Single and Paired Swaps in a Nanobody Modelled Against a Sporomusa Flavin Reductase Family Protein

A glutamate in a loop is the most distinctive residue of this site, drawing three binder side chains at once in the starting model. The target is a flavin reductase family protein from Sporomusa, and the sequence shown may be one domain of it. The binder is a nanobody. Nothing here was tested at the bench: the structures, and every effect on binding, are a model's predictions.

Target sequence: MNKVKVPNRPFGPFPTILAGADVMGKPNYVTVGACGVVSLQPVLYISLKSTHYTTIGVKENGFFSVNIPSADMVQKTDYCGVVSGKTTDKSKLFTAFYDELGKAPMISECPMNMLCKVIQRHAYI

Starting nanobody sequence: QVQLQESGGGLVQPGGSLRLSCAASGSTSSDYSFGWYRQTPGNQRELVATISSSGRTLYADSLKGRFTISRENAENTVYLQMNSLKPEDTAIYYCKYILRKKGEPPPIYWGQGTQVTVSS

The predicted pose of the binder on its target:
């Protein structure tokens, strides 16, 4: 079996998800390629840049959503990854729904949604 | 169009208590949740407590046992009872009001804020 050295980037088959949080009173979303399971308690992680508009909402509320898009959502999912909610209002791209306490916006069009409480944040940049 | 009126802020000594209130007017829906947030100088706004239409509550971990959120549905009003106040509780406190459930982006309303000052 032959091995090939690849570029120094963590690149592999990672699920692409839409992370959601309220920012400035509106639903906002960002496309995230870094999501995974930490433990079966359960704990998962997502990775957001400290400068992402969505990160403001995550810090403010202590919650975020993880929304698994279907294949027919590829254009909107790509759009959320290339534009910032700071310059573009993303609140109407999807039909938002909330739990009883209004923790974070979830996306009705997505086949799967997870509502997540922030338990720890690690800054790497 | 919903309007929020906050009251009850002010100056208090450490160890003291305050009761904040937030009254919503202009509302037409029955499915509302309320929240209290605060903003300390130099920091972004943070969650204090939320309460649902059914009475379920959530508190920020750092505030458990000192603050109590409650609501009066007949008056469309939410309260925050703040006990054992500390200087680090000094902040502008904001009321948040969320109207909608599943099916559309819910309108979210914020009050103008009320100052709470705990002088050491």
């Amino acid at each position: 079996m032959n091995k090939v050295k690849v570029p120094n980037r963590p690149f592999g088959p990672f699920p692409t998800i839409l992370a959601g949080a309220d920012v400035m009173g509106k639903p906002n979303y960002v496309t995230v390629g870094a999501c995974g399971v930490v433990s079966l308690q359960p704990v998962l992680y997502i990775s957001l840049k400290s400068t992402h508009y969505t990160t403001i909402g995550v810090k403010e509320n202590g919650f975020f959503s993880v929304n698994i898009p279907s294949a027919d959502m590829v254009q909107k999912t790509d759009y959320c990854g290339v534009v910032s909610g700071k310059t573009t209002d993303k609140s109407k791209l999807f039909t938002a729904f909330y739990d009883e306490l209004g923790k974070a916006p979830m996306i009705s069009e997505c086949p799967m949604n997870m509502l997540c409480k922030v338990i720890q944040r690690h800054a790497y940049i | 169009q919903v309007q929020l009126q906050e009251s009850g802020g002010g100056l208090v000594q450490p160890g003291g208590s305050l009761r904040l209130s937030c009254a919503a007017s202009g509302s037409t829906s029955s499915d509302y949740s309320f929240g209290w947030y605060r903003q300390t100088p130099g920091n972004q706004r943070e969650l204090v407590a939320t309460i649902s239409s059914s009475g379920r509550t959530l508190y920020a971990d750092s505030l458990k046992g000192r603050f109590t959120i409650s609501r009066e549905n007949a008056e469309n009003t939410v309260y925050l009872q703040m006990n054992s106040l500390k200087p680090e509780d000094t902040a502008i406190y904001y009321c948040k009001y969320i109207l909608r459930k599943k099916g559309e982006p819910p309108p979210i309303y914020w009050g103008q804020g009320t100052q709470v000052t705990v002088s050491s």

Residues are counted sequentially along each chain as shown, not by an antibody scheme. The glutamate is target E100. In the starting model, binder S52, S54 and R56, all in CDR2, hydrogen-bond or salt-bridge to it. Nearby, binder L58 rests against target F63 and K103. The binder framework covers a target helix: Y37 and R45 meet E60, Q44 meets I56 and K59, and L47 meets E60 and N61. Framework D61 pairs with target K117. From CDR3, binder K96 pairs with target D22, while I98, P106 and I108 lie against G102, Y98 and G25. Each mutant below is compared with the working design, the best one so far.

1. The first mutant combines the swaps S52G in CDR2 and K96V in CDR3. It ranks far lower than the working design, which stays. Binder S52 had hydrogen-bonded to target E100, and K96 had formed a salt bridge with target D22. The mutant's modelled pose is too uncertain to read new contacts. Both swaps remove a polar or charged group facing an acidic residue, which may contribute, but their effects cannot be separated.

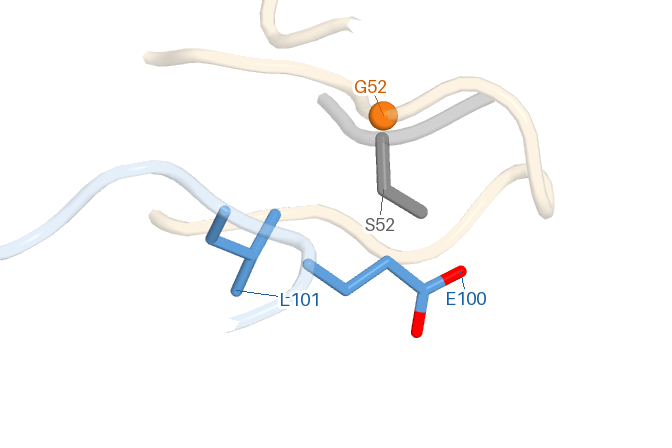
Close-up of S52G laid onto the earlier design's pose, with the old side chain gray, the new one orange and target residues E100 and L101 blue. In every panel, a dashed line is a polar contact in that particular model; the text follows the consensus of the predictions, so the two can differ.

2. The next mutant pairs I51V in CDR2 with I108T in CDR3. It is expected to be a much weaker binder, so the working design is kept. Binder I51 only grazes target L101, whereas I108 sits against target G25. Again the placement of the mutant is unreliable. The lost contacts are too modest to account for so large a drop, and the pair leaves the responsible swap unknown.

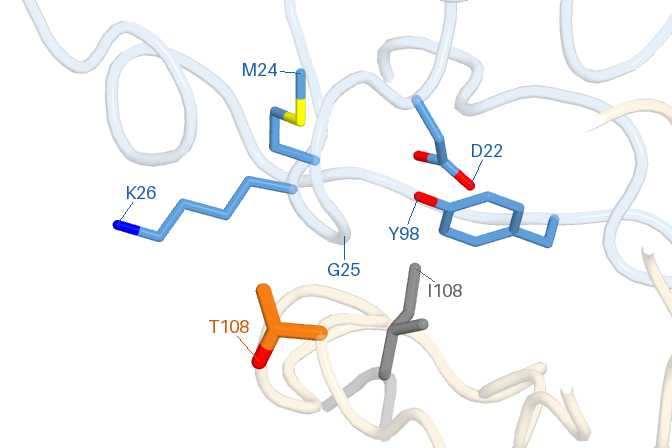
Close-up of I108T laid onto the earlier design's pose, with target residues including D22, G25 and Y98.

3. Two CDR3 swaps, I98R and P105D, make up this mutant. By the score it is superior, and it becomes the working design. Binder I98 had rested against target G102; R98 instead forms a salt bridge with target D22 and lies against Y98. P105 had made only slight contact with target S91 and A96, while D105 pairs with K92. Opposite charges now meet at both positions, a plausible reason for the gain, though neither swap can claim it alone.

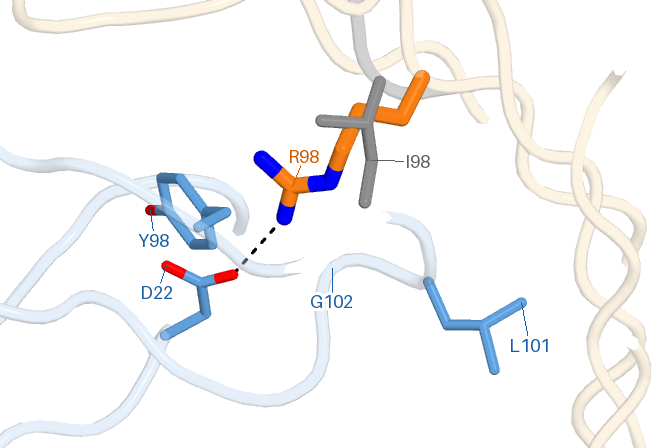
Close-up of I98R, with target residues D22, Y98, L101 and G102.

4. This mutant carries S54A in CDR2 and R98G in CDR3. It ranks lower, and the working design is unchanged. Binder S54 loses its hydrogen bond to target E100, and position 98 loses both its salt bridge with D22 and its contact with Y98. New contacts from binder Q44, R100 and K102 do not offset this in the ranking. Losing polar and charged partners probably hurts, but the share of each swap is unknown.

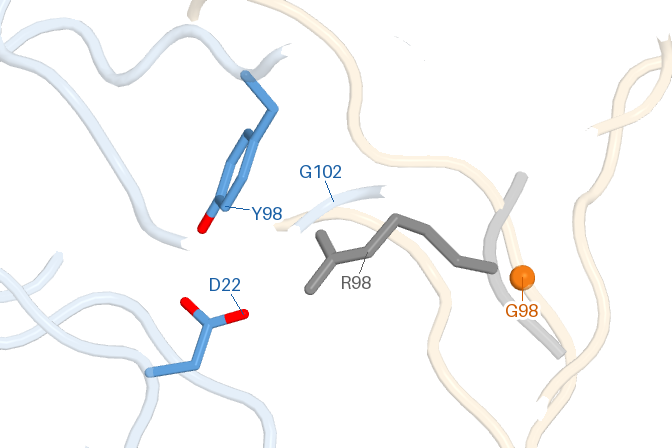
Close-up of R98G, with target residues D22, Y98 and G102.

5. A single CDR1 swap, S33V, is examined here. The mutant is expected to be a stronger binder and takes over as the working design. Binder S33 had only brushed target E100 and L101; V33 settles against L101. The likely reason is that a nonpolar side chain suits a leucine better than a hydroxyl does. The side chains of binder R98 and R100 also gain hydrogen bonds to the backbone of target G102 and E100.

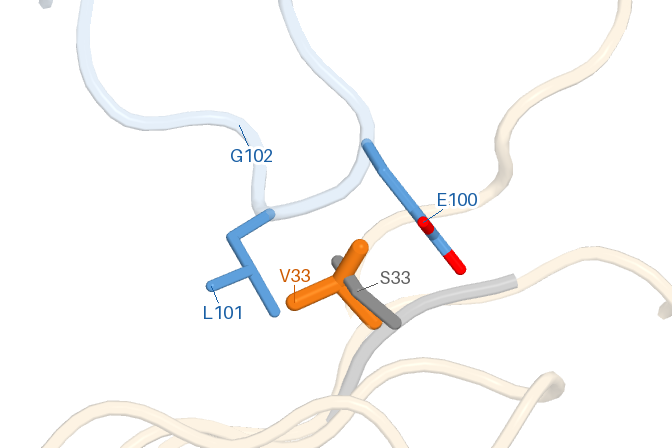
Close-up of S33V, with target residues E100, L101 and G102.

6. I51V in CDR2 and P106S in CDR3 are swapped together. The mutant ranks about level with the working design, which is retained. Binder V51 touches target L101 as lightly as I51 did. S106 gives up the contact of P106 with target Y98, and the new backbone hydrogen bonds of binder R98 and R100 disappear. The contacts alone would suggest a loss, so they do not explain the even result.

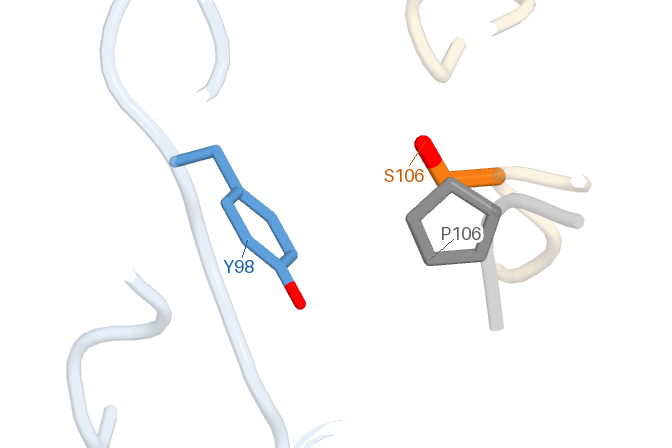
Close-up of P106S, with target residue Y98.

7. Here R98L and D105S, both in CDR3, are combined. The mutant is superior by the score and becomes the working design. Binder R98 gives up its salt bridge with target D22 and its hydrogen bond to G102, yet L98 still lies against Y98. D105 had kept only light contact with target S91 and K92; the S105 side chain hydrogen-bonds to the backbone of A96. A nonpolar side chain against an aromatic ring may compensate for the lost charge pair, but the gain belongs to the pair of swaps.

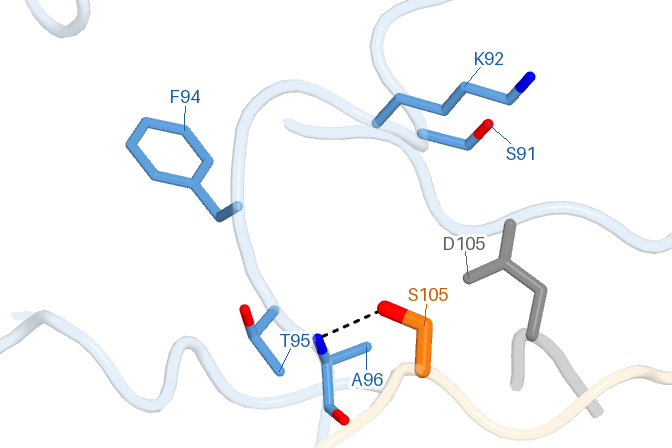
Close-up of D105S, with target residues including S91, K92 and A96.

8. V33Y returns to CDR1 as a lone swap. It ranks far lower, leaving the working design in place. Binder Y33 actually touches more of the target than V33: it keeps L101, adds G102 and hydrogen-bonds to the G102 backbone. Elsewhere, however, binder R45 loses its salt bridge with target E60, and R100 loses its hydrogen bond to Y98. The larger side chain may disturb the surrounding fit.

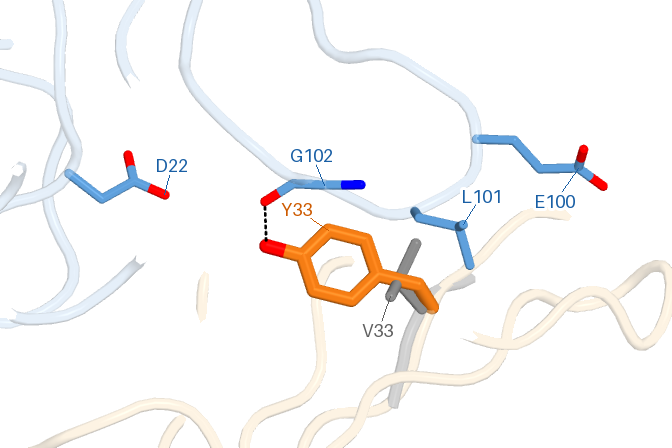
Close-up of V33Y, with target residues D22, E100, L101 and G102.

9. In CDR2, T50R is the only swap. The mutant is expected to be a much weaker binder, and the working design stands. Binder T50 only skims target L101. R50 rests on L101 and hydrogen-bonds to N61 and to the backbone of L101 and G102, while binder W110 loses contact with target G25. The added contacts do not explain the fall; the size and charge of arginine may carry a cost they do not show.

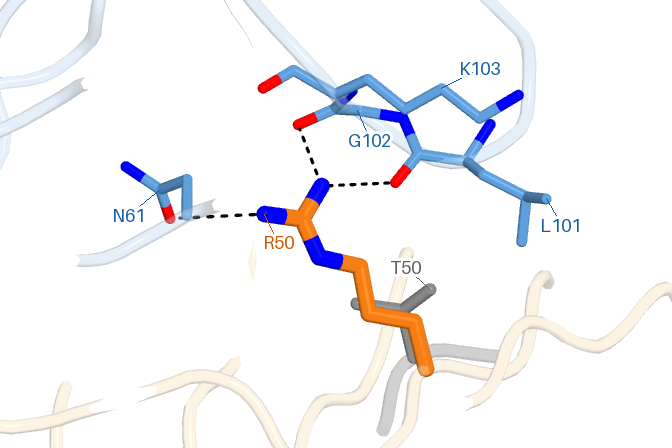
Close-up of T50R, with target residues N61, L101, G102 and K103.

10. L98T and I108T change two CDR3 positions together. This mutant is inferior by the score and is not carried forward. Binder T98 loses the contact of L98 with target Y98, and T108 keeps only a light touch on G25. The side chains of binder R100 and S105 also lose their hydrogen bonds to the backbone of Y98 and A96. Replacing two nonpolar residues with more polar threonines may weaken the fit, without showing which matters more.

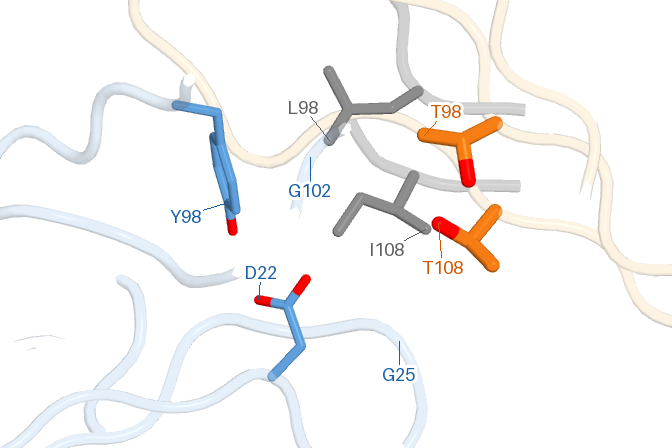
Close-up of I108T and L98T, with target residues D22, G25, Y98 and G102.

11. The swaps here are V33S in CDR1 and P106N in CDR3. The mutant ranks lower, so the working design remains. Binder S33 falls back to slight contact with target E100, L101 and G102. N106 gains hydrogen bonds to A96 and Y98, but binder R45 loses its salt bridge with E60 and S52 its hydrogen bond to E100. Loss of the nonpolar contact at L101 is one likely factor; the part played by N106 is unresolved.

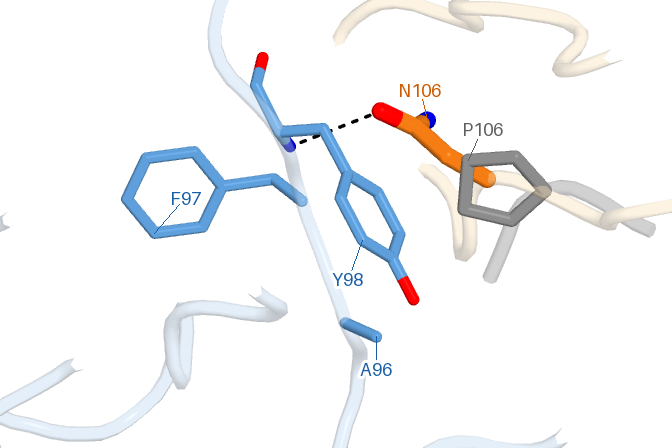
Close-up of P106N, with target residues A96, F97 and Y98.

12. L58Y alters CDR2 alone. By the score the mutant is neither superior nor inferior to any clear degree, and the working design is kept. Binder Y58 rests against target F63 and K103, just as L58 did, although binder W110 loses contact with G25. Both side chains offer a sizeable nonpolar surface, which may be why they are interchangeable here.

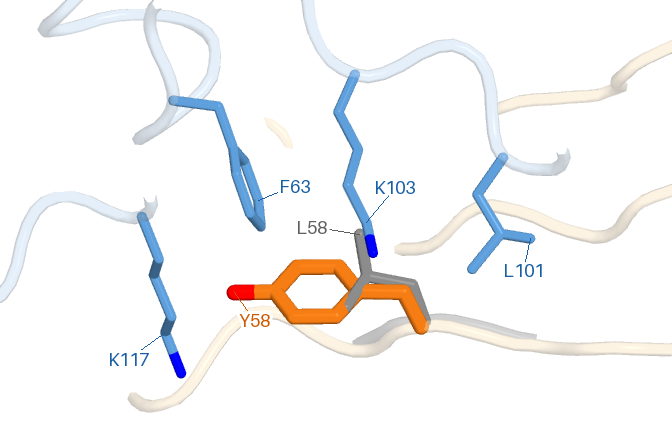
Close-up of L58Y, with target residues F63, L101, K103 and K117.

13. T50Q in CDR2 is joined by P106Y in CDR3. The pair ranks far lower, and the working design is unchanged. Binder Q50 gains a hydrogen bond to the backbone of target L101. Y106 moves from A96 and Y98 to P27, while binder L98, R100 and S105 all lose their listed contacts with the target loop. Added bulk in CDR3 may be to blame, but Q50 could contribute as well.

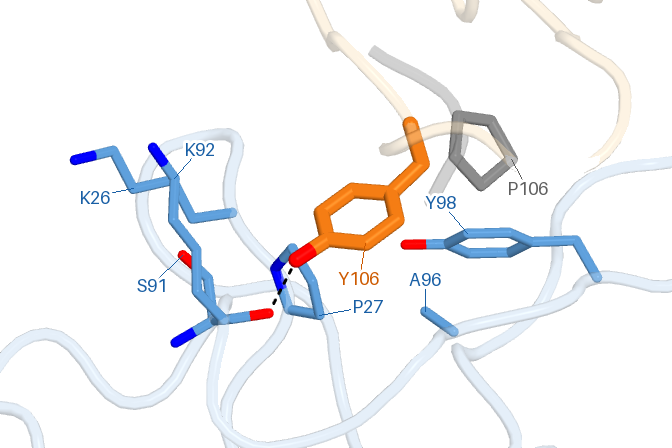
Close-up of P106Y, with target residues including P27, A96 and Y98.

14. This mutant unites S52N in CDR2 with R100H in CDR3. It is expected to be a much weaker binder and is set aside. Before the change, binder S52 hydrogen-bonds to target E100, and the R100 side chain does so to the backbone of Y98. The mutant cannot be placed reliably, so its contacts offer no explanation, and the two swaps remain entangled.

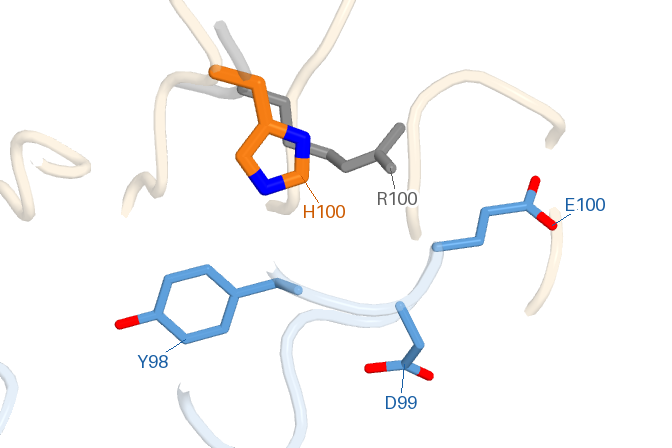
Close-up of R100H laid onto the earlier design's pose, with target residues Y98, D99 and E100.

15. L98A trims one CDR3 side chain. The mutant ranks far lower, and the working design stays. Binder A98 no longer reaches target Y98. The hydrogen bonds of binder R100 and S105, and the contact of W110 with G25, vanish too. Since this swap stands alone, the predicted loss can be assigned to it; alanine is probably too small to fill leucine's place.

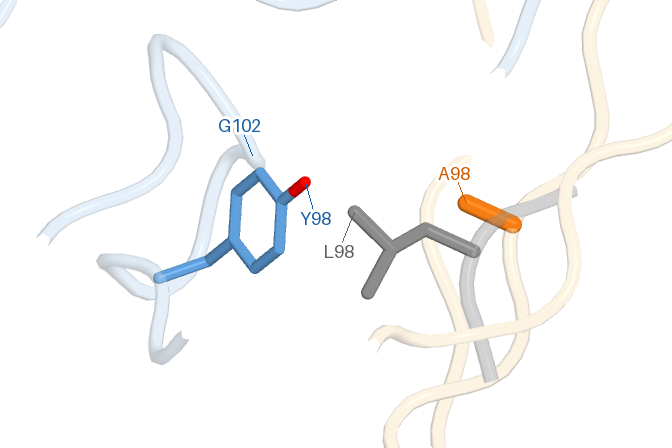
Close-up of L98A, with target residues Y98 and G102.

16. T57L in CDR2 and I108Q in CDR3 are tried together. The result is about even, so the working design is retained. Binder L57 grazes target L101 just as T57 did. Q108 turns the light contacts of I108 into hydrogen bonds with D22 and Y98 and sits against G25. Those gains bring no predicted advantage, and the contacts do not say why.

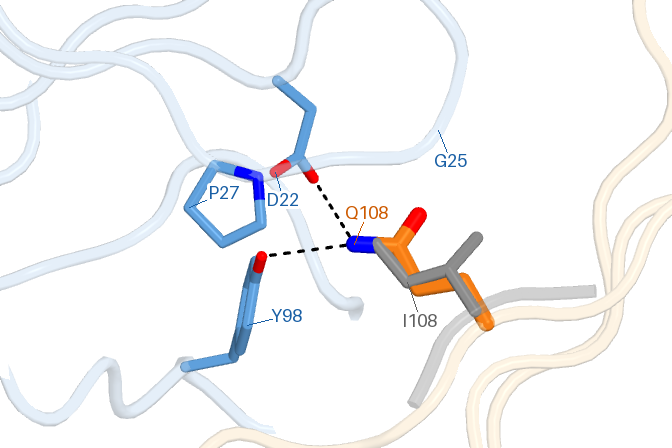
Close-up of I108Q, with target residues D22, G25, P27 and Y98.

17. The CDR3 swaps E104Y and S105T form this mutant. It ranks on a par with the working design, which is not replaced. Binder Y104 touches target T95 and A96 as lightly as E104 did. T105 keeps the side-chain hydrogen bond to the A96 backbone and adds contact with P27 and A96. Serine and threonine share a hydroxyl, which probably explains why that bond survives.

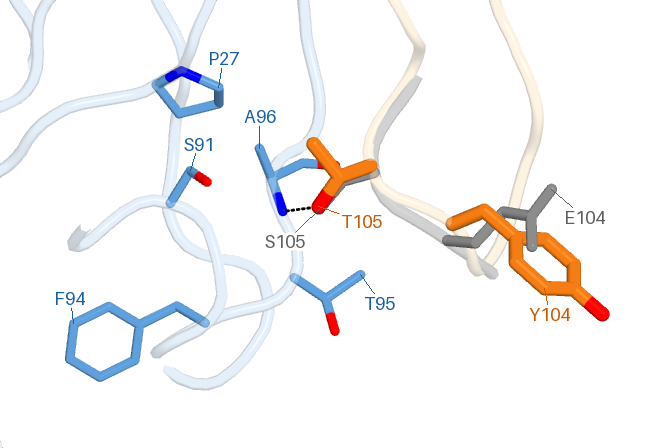
Close-up of S105T and E104Y, with target residues including P27, T95 and A96.

The overall best is the mutant from paragraph 7, which ranks far higher than the starting nanobody. It differs from the start by S33V, I98L and P105S.

Final nanobody sequence: QVQLQESGGGLVQPGGSLRLSCAASGSTSSDYVFGWYRQTPGNQRELVATISSSGRTLYADSLKGRFTISRENAENTVYLQMNSLKPEDTAIYYCKYLLRKKGESPPIYWGQGTQVTVSS

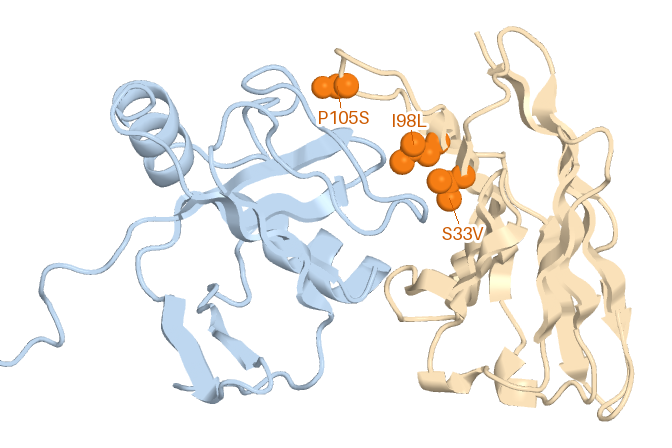
The whole final complex, with the target pale blue, the binder pale orange and the side chains that differ from the start as orange spheres.

What the predictions favor is a binder that answers target E100 with polar and positive side chains while setting nonpolar ones against L101 and Y98. In the final model, binder S52, S54 and R56 serve E100. Mutants that change S52 or S54 all rank lower, but always with a second swap, so the need for each serine is likely rather than shown; R56 was never varied.

Position 33 favors a compact nonpolar side chain: valine ranks above serine, and tyrosine falls far behind. Position 98 favors leucine against Y98. Alanine alone is much worse, glycine and threonine appear in weaker pairs, and arginine was workable before leucine replaced it alongside a second swap. Position 58 accepts leucine or tyrosine against F63 and K103. At position 105, serine or threonine can hold the A96 backbone.

Position 50 is best left as threonine: arginine is strongly disfavored, and glutamine appears in a poor pair. Asparagine and tyrosine at 106, threonine at 108 and histidine at 100 also occur only in losing pairs, so they call for caution rather than a ban. The framework contacts with the helix and K117 persist in the final model but were never varied directly. Finally, extra contacts are no guarantee: Y33 and R50 both gain some, yet both are predicted to bind much more weakly.